Scientist: What is the target, and where does the binder sit?

Colleague: It is an actinomycete activator of plasmid replication, integration and excision, possibly just one domain. A nanobody is modelled against a site made mostly of loops. All structures and binding outcomes here are computed predictions, not measurements.

Scientist: We number each chain sequentially, without an antibody scheme.

Target: MAIPHNFRVTFDEAFPHGCYMVGEVEQIKDFEASTASKPVFARDKATGEFVWQVTVVDCDPDARDKTVKIKVSSPVRPVPPAPLAGLPFIPVEFDGMTVTPWLNGQRIAYSVRAREMRAPRAAGKPSTASAGSAAGKDAA

Starting nanobody: QVQLVESGGGLVQPGGRLRLSCAASGFSISRAQMQWYRQSPGTERELVAAILGFSDYTDYGDSVKGRFTISRDNAKTTVYLEMNSLKPEDTATYYCSAYYGDELYWGRGTQVTVSS

Backbone model:
């Protein structure tokens, strides 16, 4: 049996308190092929798609103040949800997430990838209206 | 009920400094995005600084970067704006704002006047 080098995770498993996108979506360059005047952009070896980077801040109150950089493979630049009132920090979620451990010097670090960035789903809403406590009256 | 009360505004000479405070009540700022906006007469409201209440990640408007510092004290439920090297262009009403529970809340504002 071989343990894979990457592990699928759900967004809720990786960010149980959610996260906020900060800054802008960046397109990752292929440093070996790029020059200062002629950028060459990195591609996902498995899909051939461009690789984008989204920086997020974990909302977990017990997390350190560290940002997480998430790589997204997509043929087009991922579009973040529209920010409310021009706020610089945008709540986001990701689908198709994987984590890959790697050795950074003497420490284990994790590379985080996703297939899609999207607006948060309505948290806590029941899939059936009935079951219960119709907490109901959420507005937004 | 969410409330935001700004204080610390006033009249100051160019090159001076002020510290604004925003006392928050009715929610935990540790779960919010907190920010300062400003608006001068005849202009649109502009973002000055923002901080996440669950981290120390911050962002600043280009015109204030390097001169202003946003901070928070979750135990006192208060957000601060330290304003250094003030310029006449910084004259505005400064508003504390909170994004919490998918809603955006505003304080009443405090006036800062930089007069030479």
């Amino acid at each position: 049996m071989a343990i894979p080098h990457n592990f699928r995770v759900t967004f809720d498993e990786a960010f149980p308190h959610g996260c906020y996108m900060v800054g802008e979506v960046e397109q990752i360059k292929d440093f070996e092929a790029s020059t200062a005047s002629k950028p060459v952009f990195a591609r996902d070896k498995a899909t051939g798609e461009f690789v984008w980077q989204v920086t997020v801040v974990d909302c977990d109150p017990d997390a350190r103040d560290k940002t997480v950089k998430i790589k997204v493979s997509s043929p087009v630049r991922p579009v973040p949800p529209a920010p409310l009132a021009g706020l610089p920090f945008i709540p986001v979620e990701f689908d198709g997430m994987t984590v890959t451990p790697w050795l950074n010097g003497q420490r284990i670090a994790y590379s985080v990838r996703a297939r899609e960035m999207r607006a948060p789903r309505a948290a806590g809403k029941p899939s059936t209206a009935s079951a219960g406590s119709a907490a109901g009256k959420d507005a937004a | 009920q969410v409330q935001l009360v700004e204080s610390g505004g006033g009249l100051v000479q160019p090159g001076g400094r002020l510290r604004l405070s925003c006392a928050a009540s009715g929610f935990s700022i540790s779960r919010a995005q907190m920010q300062w906006y400003r608006q001068s007469p005849g202009t649109e409201r502009e973002l000055v600084a923002a901080i996440l209440g669950f981290s120390d990640y911050t962002d600043y408007g280009d015109s204030v970067k390097g001169r202003f510092t946003i901070s928070r004290d979750n135990a006192k439920t208060t957000v601060y704006l330290e304003m250094n090297s003030l310029k006449p262009e910084d004259t505005a009403t400064y508003y504390c704002s909170a994004y919490y529970g998918d809603e955006l809340y505003w304080g009443r504002g405090t006036q800062v006047t930089v007069s030479s």

Changes are always in the binder. Is S55T/Y57D, in CDR2, better, worse or a tie?

Colleague: Far worse, by prediction, with no reliable pose. Binder S55 only grazes the target, but Y57 lies against target V22, V57, T67 and F89. A charged aspartate probably suits that largely nonpolar patch poorly.

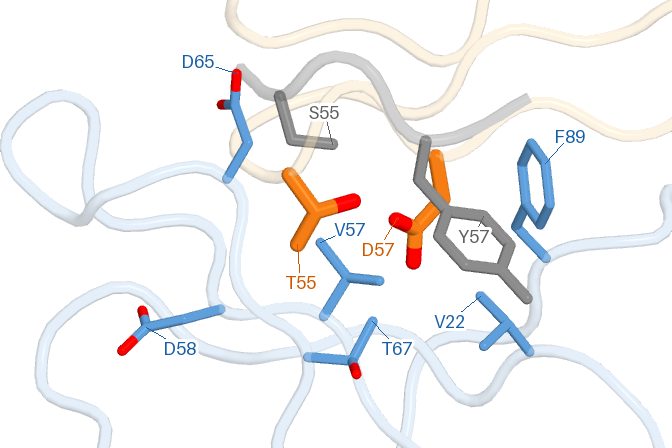
S55T/Y57D near target V57, T67 and F89, with old side chains gray, new ones orange and target residues blue. Throughout, dashed lines are the polar contacts of just the one model drawn; the text counts only contacts that most of the models share.

Scientist: Would D56R/E103F be worth keeping?

Colleague: Not especially; predicted binding barely changes. Neither position has a steady contact beforehand. R56 in CDR2 gains a salt bridge with target D65, and F103 in CDR3 meets target A129 and A139, yet the parent sequence stays.

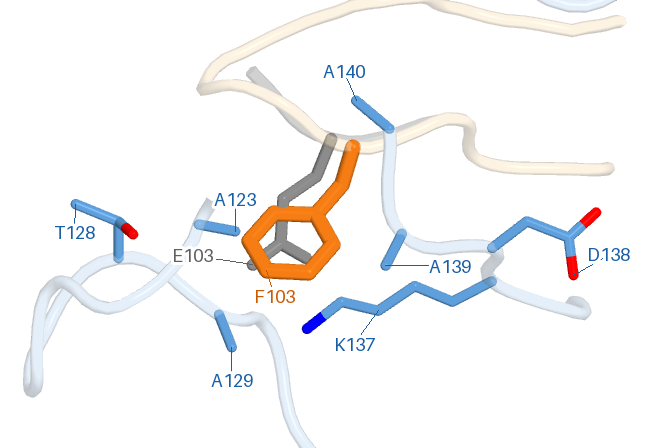
E103F near target A129 and A139.

Scientist: Would A50Q/D56P bind less well than the parent sequence?

Colleague: Yes, far less well in the model, which finds no dependable pose. Binder A50 nestles against target P88 and F89, where glutamine may not fit. Proline could also distort CDR2.

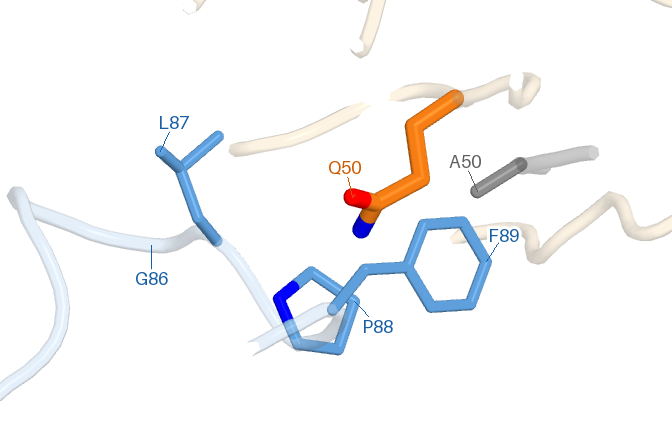
A50Q near target P88 and F89.

Scientist: How would you tag Q35F/D56R?

Colleague: Predicted far worse, again without a trustworthy pose. Binder Q35 in CDR1 touches target L87. Since R56 is tolerated in an earlier variant, crowding by the phenylalanine is the likelier cause.

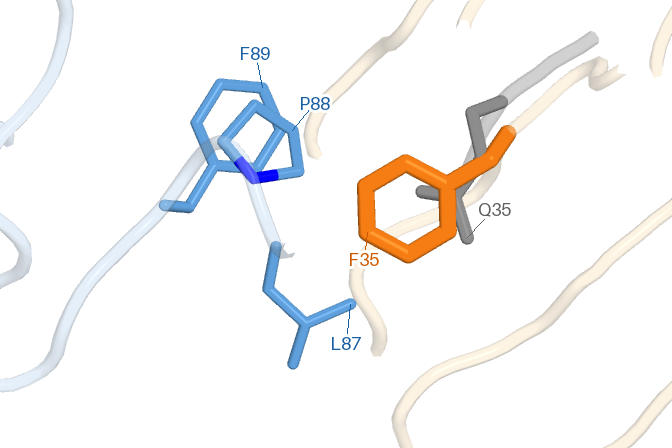
Q35F near target L87.

Scientist: Is D56N/Y99W worth adopting?

Colleague: Not especially; computed binding is about level. N56 makes no steady contact, and W99 in CDR3 covers target Y20, L84 and L87 as tyrosine does. The pose shifts, and binder F54 loses target D58.

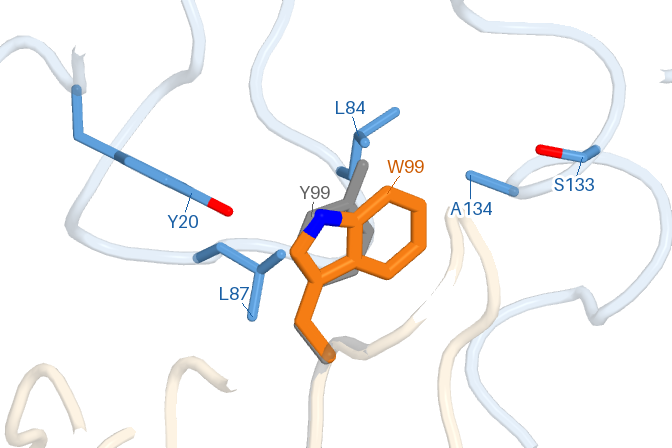
Y99W near target Y20, L84 and L87.

Scientist: Does I51N/L104D weaken binding?

Colleague: Yes, the prediction is worse and the pose uncertain. Binder I51 in CDR2 brushes target F89, and L104 in CDR3 skims target L84, A85 and L87. Polar replacements may disfavor these greasy surroundings or unsettle the nanobody itself.

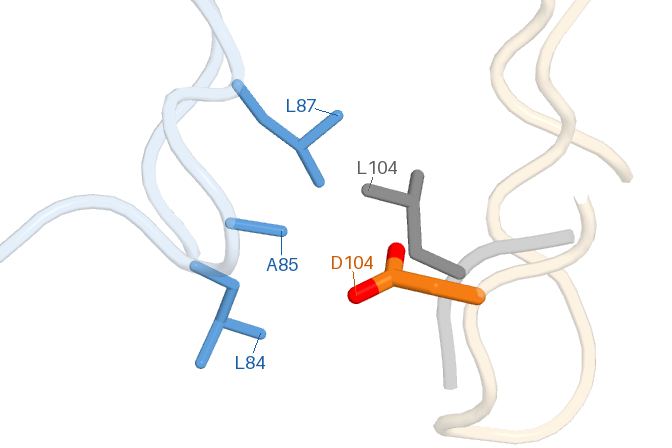
L104D near target L84, A85 and L87.

Scientist: What is the verdict on R31L/D102Y?

Colleague: Better, as modelled, so it becomes the parent sequence. Position 31 in CDR1 has no steady contact either way. In CDR3, Y102 reaches target P91, P120, A122 and A123, which aspartate does not, and rings stack well on prolines. The pose shifts too: binder Y57 hydrogen-bonds to target T67, and L104 settles on target L84. Neither change is tested alone.

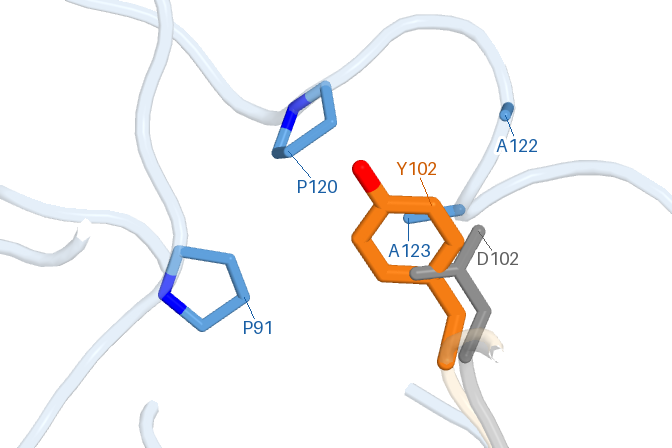
D102Y near target P91, P120, A122 and A123.

Scientist: Should we keep F54S/E103A?

Colleague: There is little reason to; predicted binding hardly moves. In a shifted pose, S54 in CDR2 gives up phenylalanine's packing against target Y20 and V57 but hydrogen-bonds to target K66 and the D58 backbone. A103 loses a salt bridge with target K137. Gains and losses may cancel.

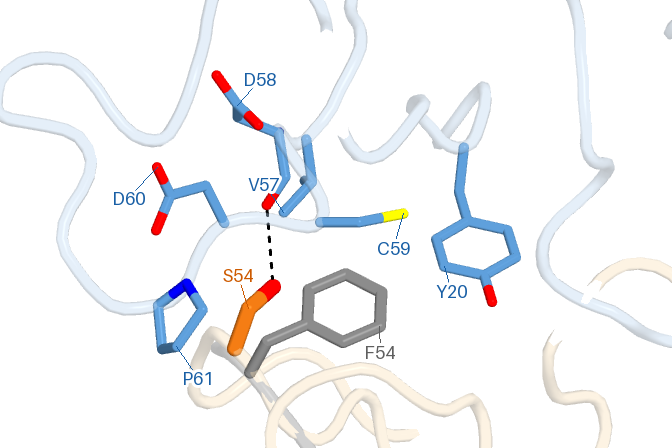
F54S near target Y20, D58, C59 and P61.

Scientist: Would F54T/Y57V/E103A bind less well?

Colleague: Yes, according to the prediction. T54 bonds to the target's D58 backbone, but binder V57 loses target V22 and the T67 hydrogen bond. The K137 salt bridge goes, as does packing by binder Y37, Y102 and L104. The blame cannot be assigned to one change.

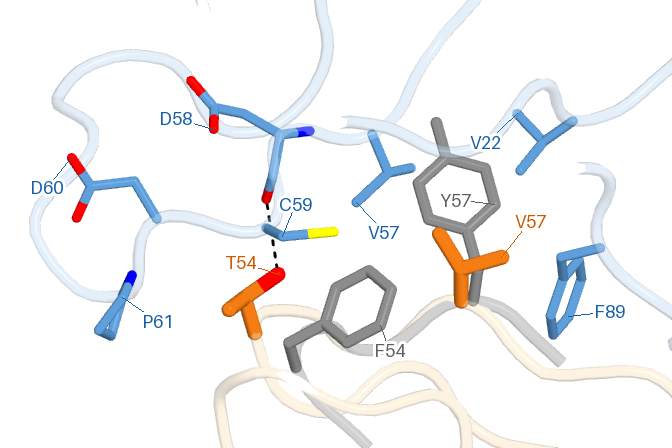
F54T/Y57V near target V22, D58 and F89.

Scientist: Better, worse or tie for L52V/S55Y/G101R?

Colleague: Predicted better, and all three carry forward. V52 in CDR2 keeps leucine's contacts with target Y20, V57 and F89, while R101 in CDR3, like glycine, makes no steady contact. Y55 reaches much farther than serine, lying along target R64, D65 and K66 and hydrogen-bonding to the A63 backbone. That plausibly helps, as may a new backbone bond between binder F54 and target D58.

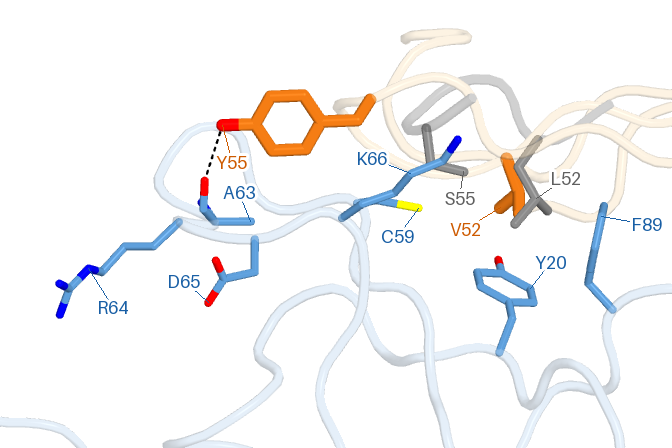
L52V/S55Y near target Y20, F89 and A63 through K66.

Scientist: Would F54T/Y57V be worth keeping on this parent sequence?

Colleague: Yes, computed binding improves, making this the new parent sequence. T54 retains the backbone bond to target D58 and adds hydrogen bonds to the backbone of D58, C59 and D60, which phenylalanine's ring cannot offer. Binder V57 drops target V22 and T67 but holds V57, K66 and F89. This pair fares worse earlier, with E103A and a different parent sequence, so context evidently matters.

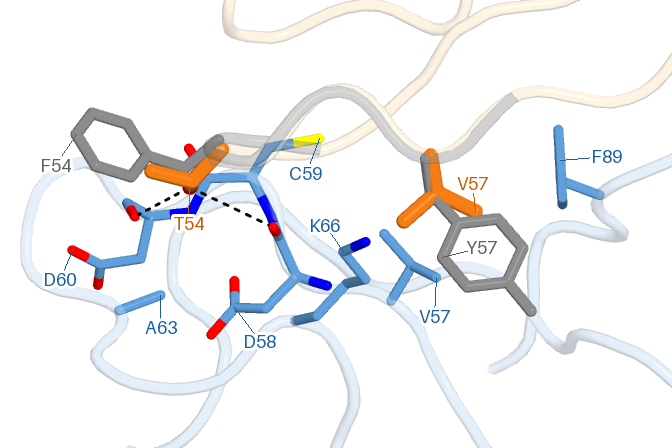
F54T/Y57V near target D58, C59, D60 and F89.

Scientist: Is L31F/Y55Q/Y105S a weaker binder?

Colleague: Yes, it is expected to be. F31 keeps target H17 and trades C59 for P61, and S105 loses a faint touch on target S133. Q55 bonds to the target's R64 backbone but packs against only K66. Binder T54 also loses its bonds to target D58 and C59, which may be the main cost.

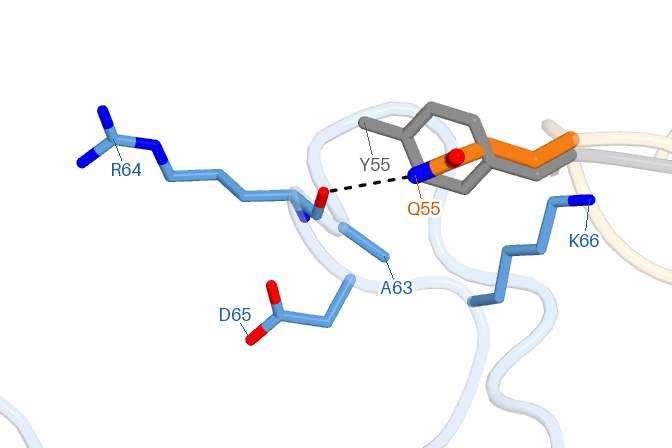
Y55Q near target A63 through K66.

Scientist: Which tag fits Y55S/Y99F?

Colleague: Far worse, in the prediction. F99 keeps tyrosine's partners, target Y20, L84, L87 and P91. S55, however, merely grazes target K66, and binder T54 loses hydrogen bonds to target D58, C59 and D60. The ring at 55 may help hold its neighbor in place.

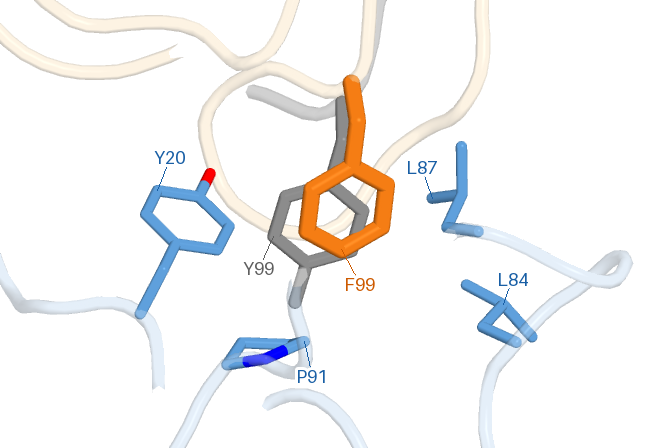
Y99F near target Y20, L84, L87 and P91.

Scientist: Is Y55W/L104V worth taking?

Colleague: Not especially; modelled binding is about the same. W55 preserves the bond to target A63 and the packing against R64 and K66, though binder T54 loses one bond to target D58. V104 keeps target L84 and adds A85. Another large aromatic seems acceptable at 55.

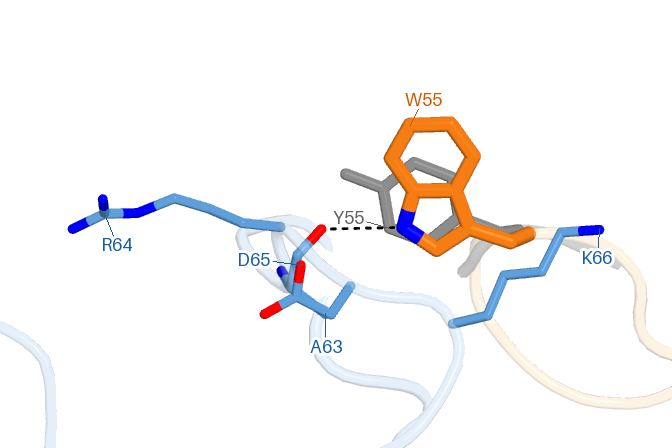
Y55W near target A63, R64 and K66.

Scientist: Would S30V/Q33W, in CDR1, bind less well?

Colleague: Yes, far less by prediction, and no convincing pose emerges. Binder S30 hardly reaches target C59, but Q33 touches target Y20 and F89 and hydrogen-bonds to the F89 backbone. Tryptophan probably breaks that bond and crowds the site.

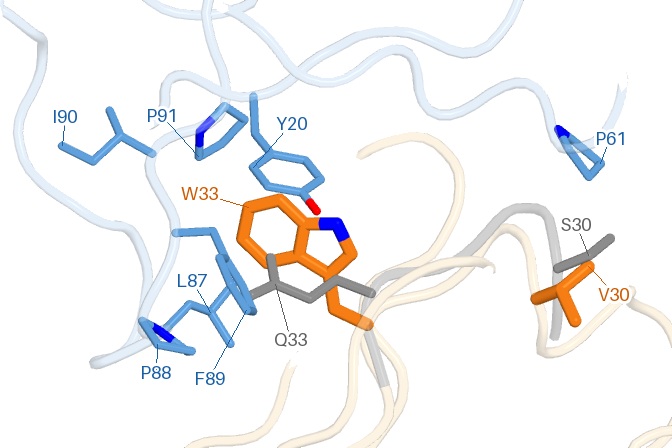
S30V/Q33W near target Y20, P61 and F89.

Scientist: How does T54F/Y55S rate?

Colleague: Worse, as computed. F54 keeps only target P61, losing all of threonine's hydrogen bonds. S55 keeps only target K66, so both holds on this loop are reduced.

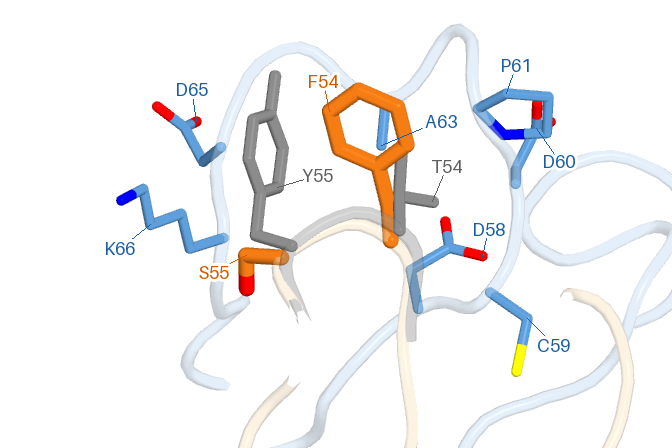
T54F/Y55S near target D58 through P61, A63 and K66.

Scientist: Would we keep L31H/G53L/V57D?

Colleague: No, predicted binding falls sharply, with no credible pose. Binder L31 rests on target H17 and C59. G53 in CDR2 skirts target V57 through C59, perhaps leaving no room for leucine. Aspartate at binder 57 would again put charge beside target V57 and F89. Any of these could contribute.

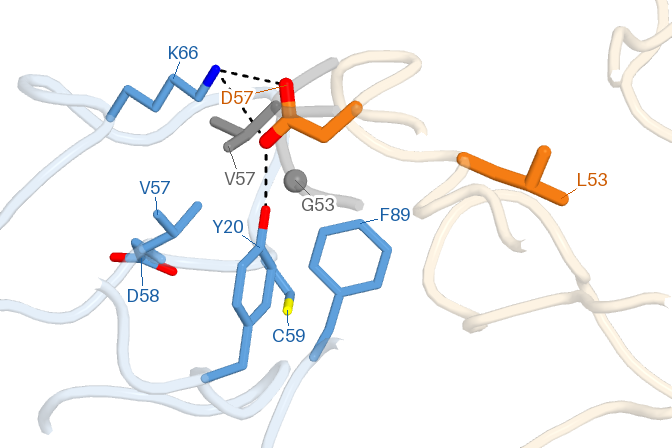
G53L/V57D near target V57, D58, C59 and F89.

Scientist: Would L31R/Y55S bind less well than the parent sequence?

Colleague: Yes, the model puts it far lower. R31 gains a hydrogen bond to target H17 but loses C59. S55 retains only target K66, and binder T54 again loses bonds to target D58 through D60. Every variant that shrinks Y55 is predicted worse, though always with another change present.

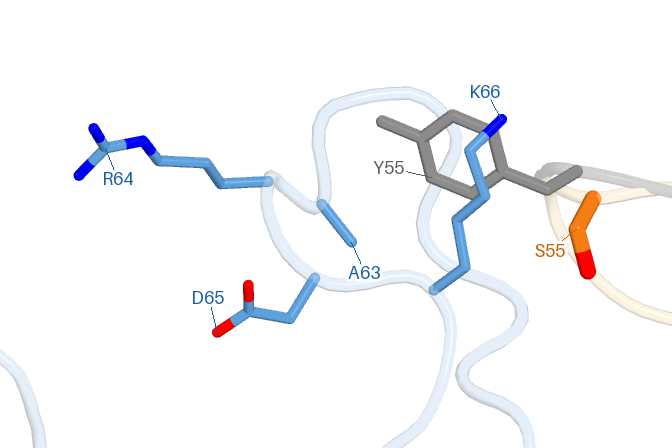
Y55S near target A63 through K66.

Scientist: Which design is best overall?

Colleague: The one carrying R31L/L52V/F54T/S55Y/Y57V/G101R/D102Y. Its modelled interface is confident, and its predicted binding is far better than the starting nanobody's.

Final nanobody: QVQLVESGGGLVQPGGRLRLSCAASGFSISLAQMQWYRQSPGTERELVAAIVGTYDVTDYGDSVKGRFTISRDNAKTTVYLEMNSLKPEDTATYYCSAYYRYELYWGRGTQVTVSS

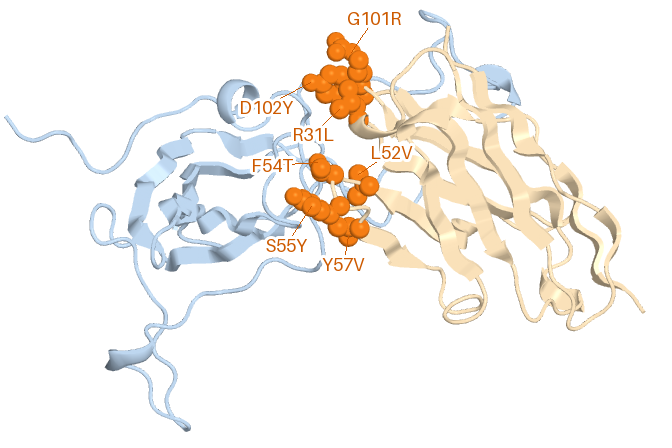
The final complex, with the target pale blue, the binder pale orange and side chains that differ from the start as orange spheres.

Scientist: So what does this target want from a binder?

Colleague: The predictions favor close coverage of its nonpolar patch at Y20, V57 and L84 through F89. That means a small residue at binder 50, aliphatic ones at 52 and 104, an aromatic at 99, and valine at 57 in this setting. Binder Q35, L47 and D59 complete the packing, while Q33 and Y37 bond to the target backbone.

Around the patch, they favor threonine at binder 54 for the backbone of target D58 through D60, a large aromatic at 55 along target A63 through K66, and tyrosine at 102 against target P120 and A122. They disfavor shrinking 55, aspartate at 57 or 104, and added bulk at 33, 35, 50 or 53, although each of those lessons comes from combined changes.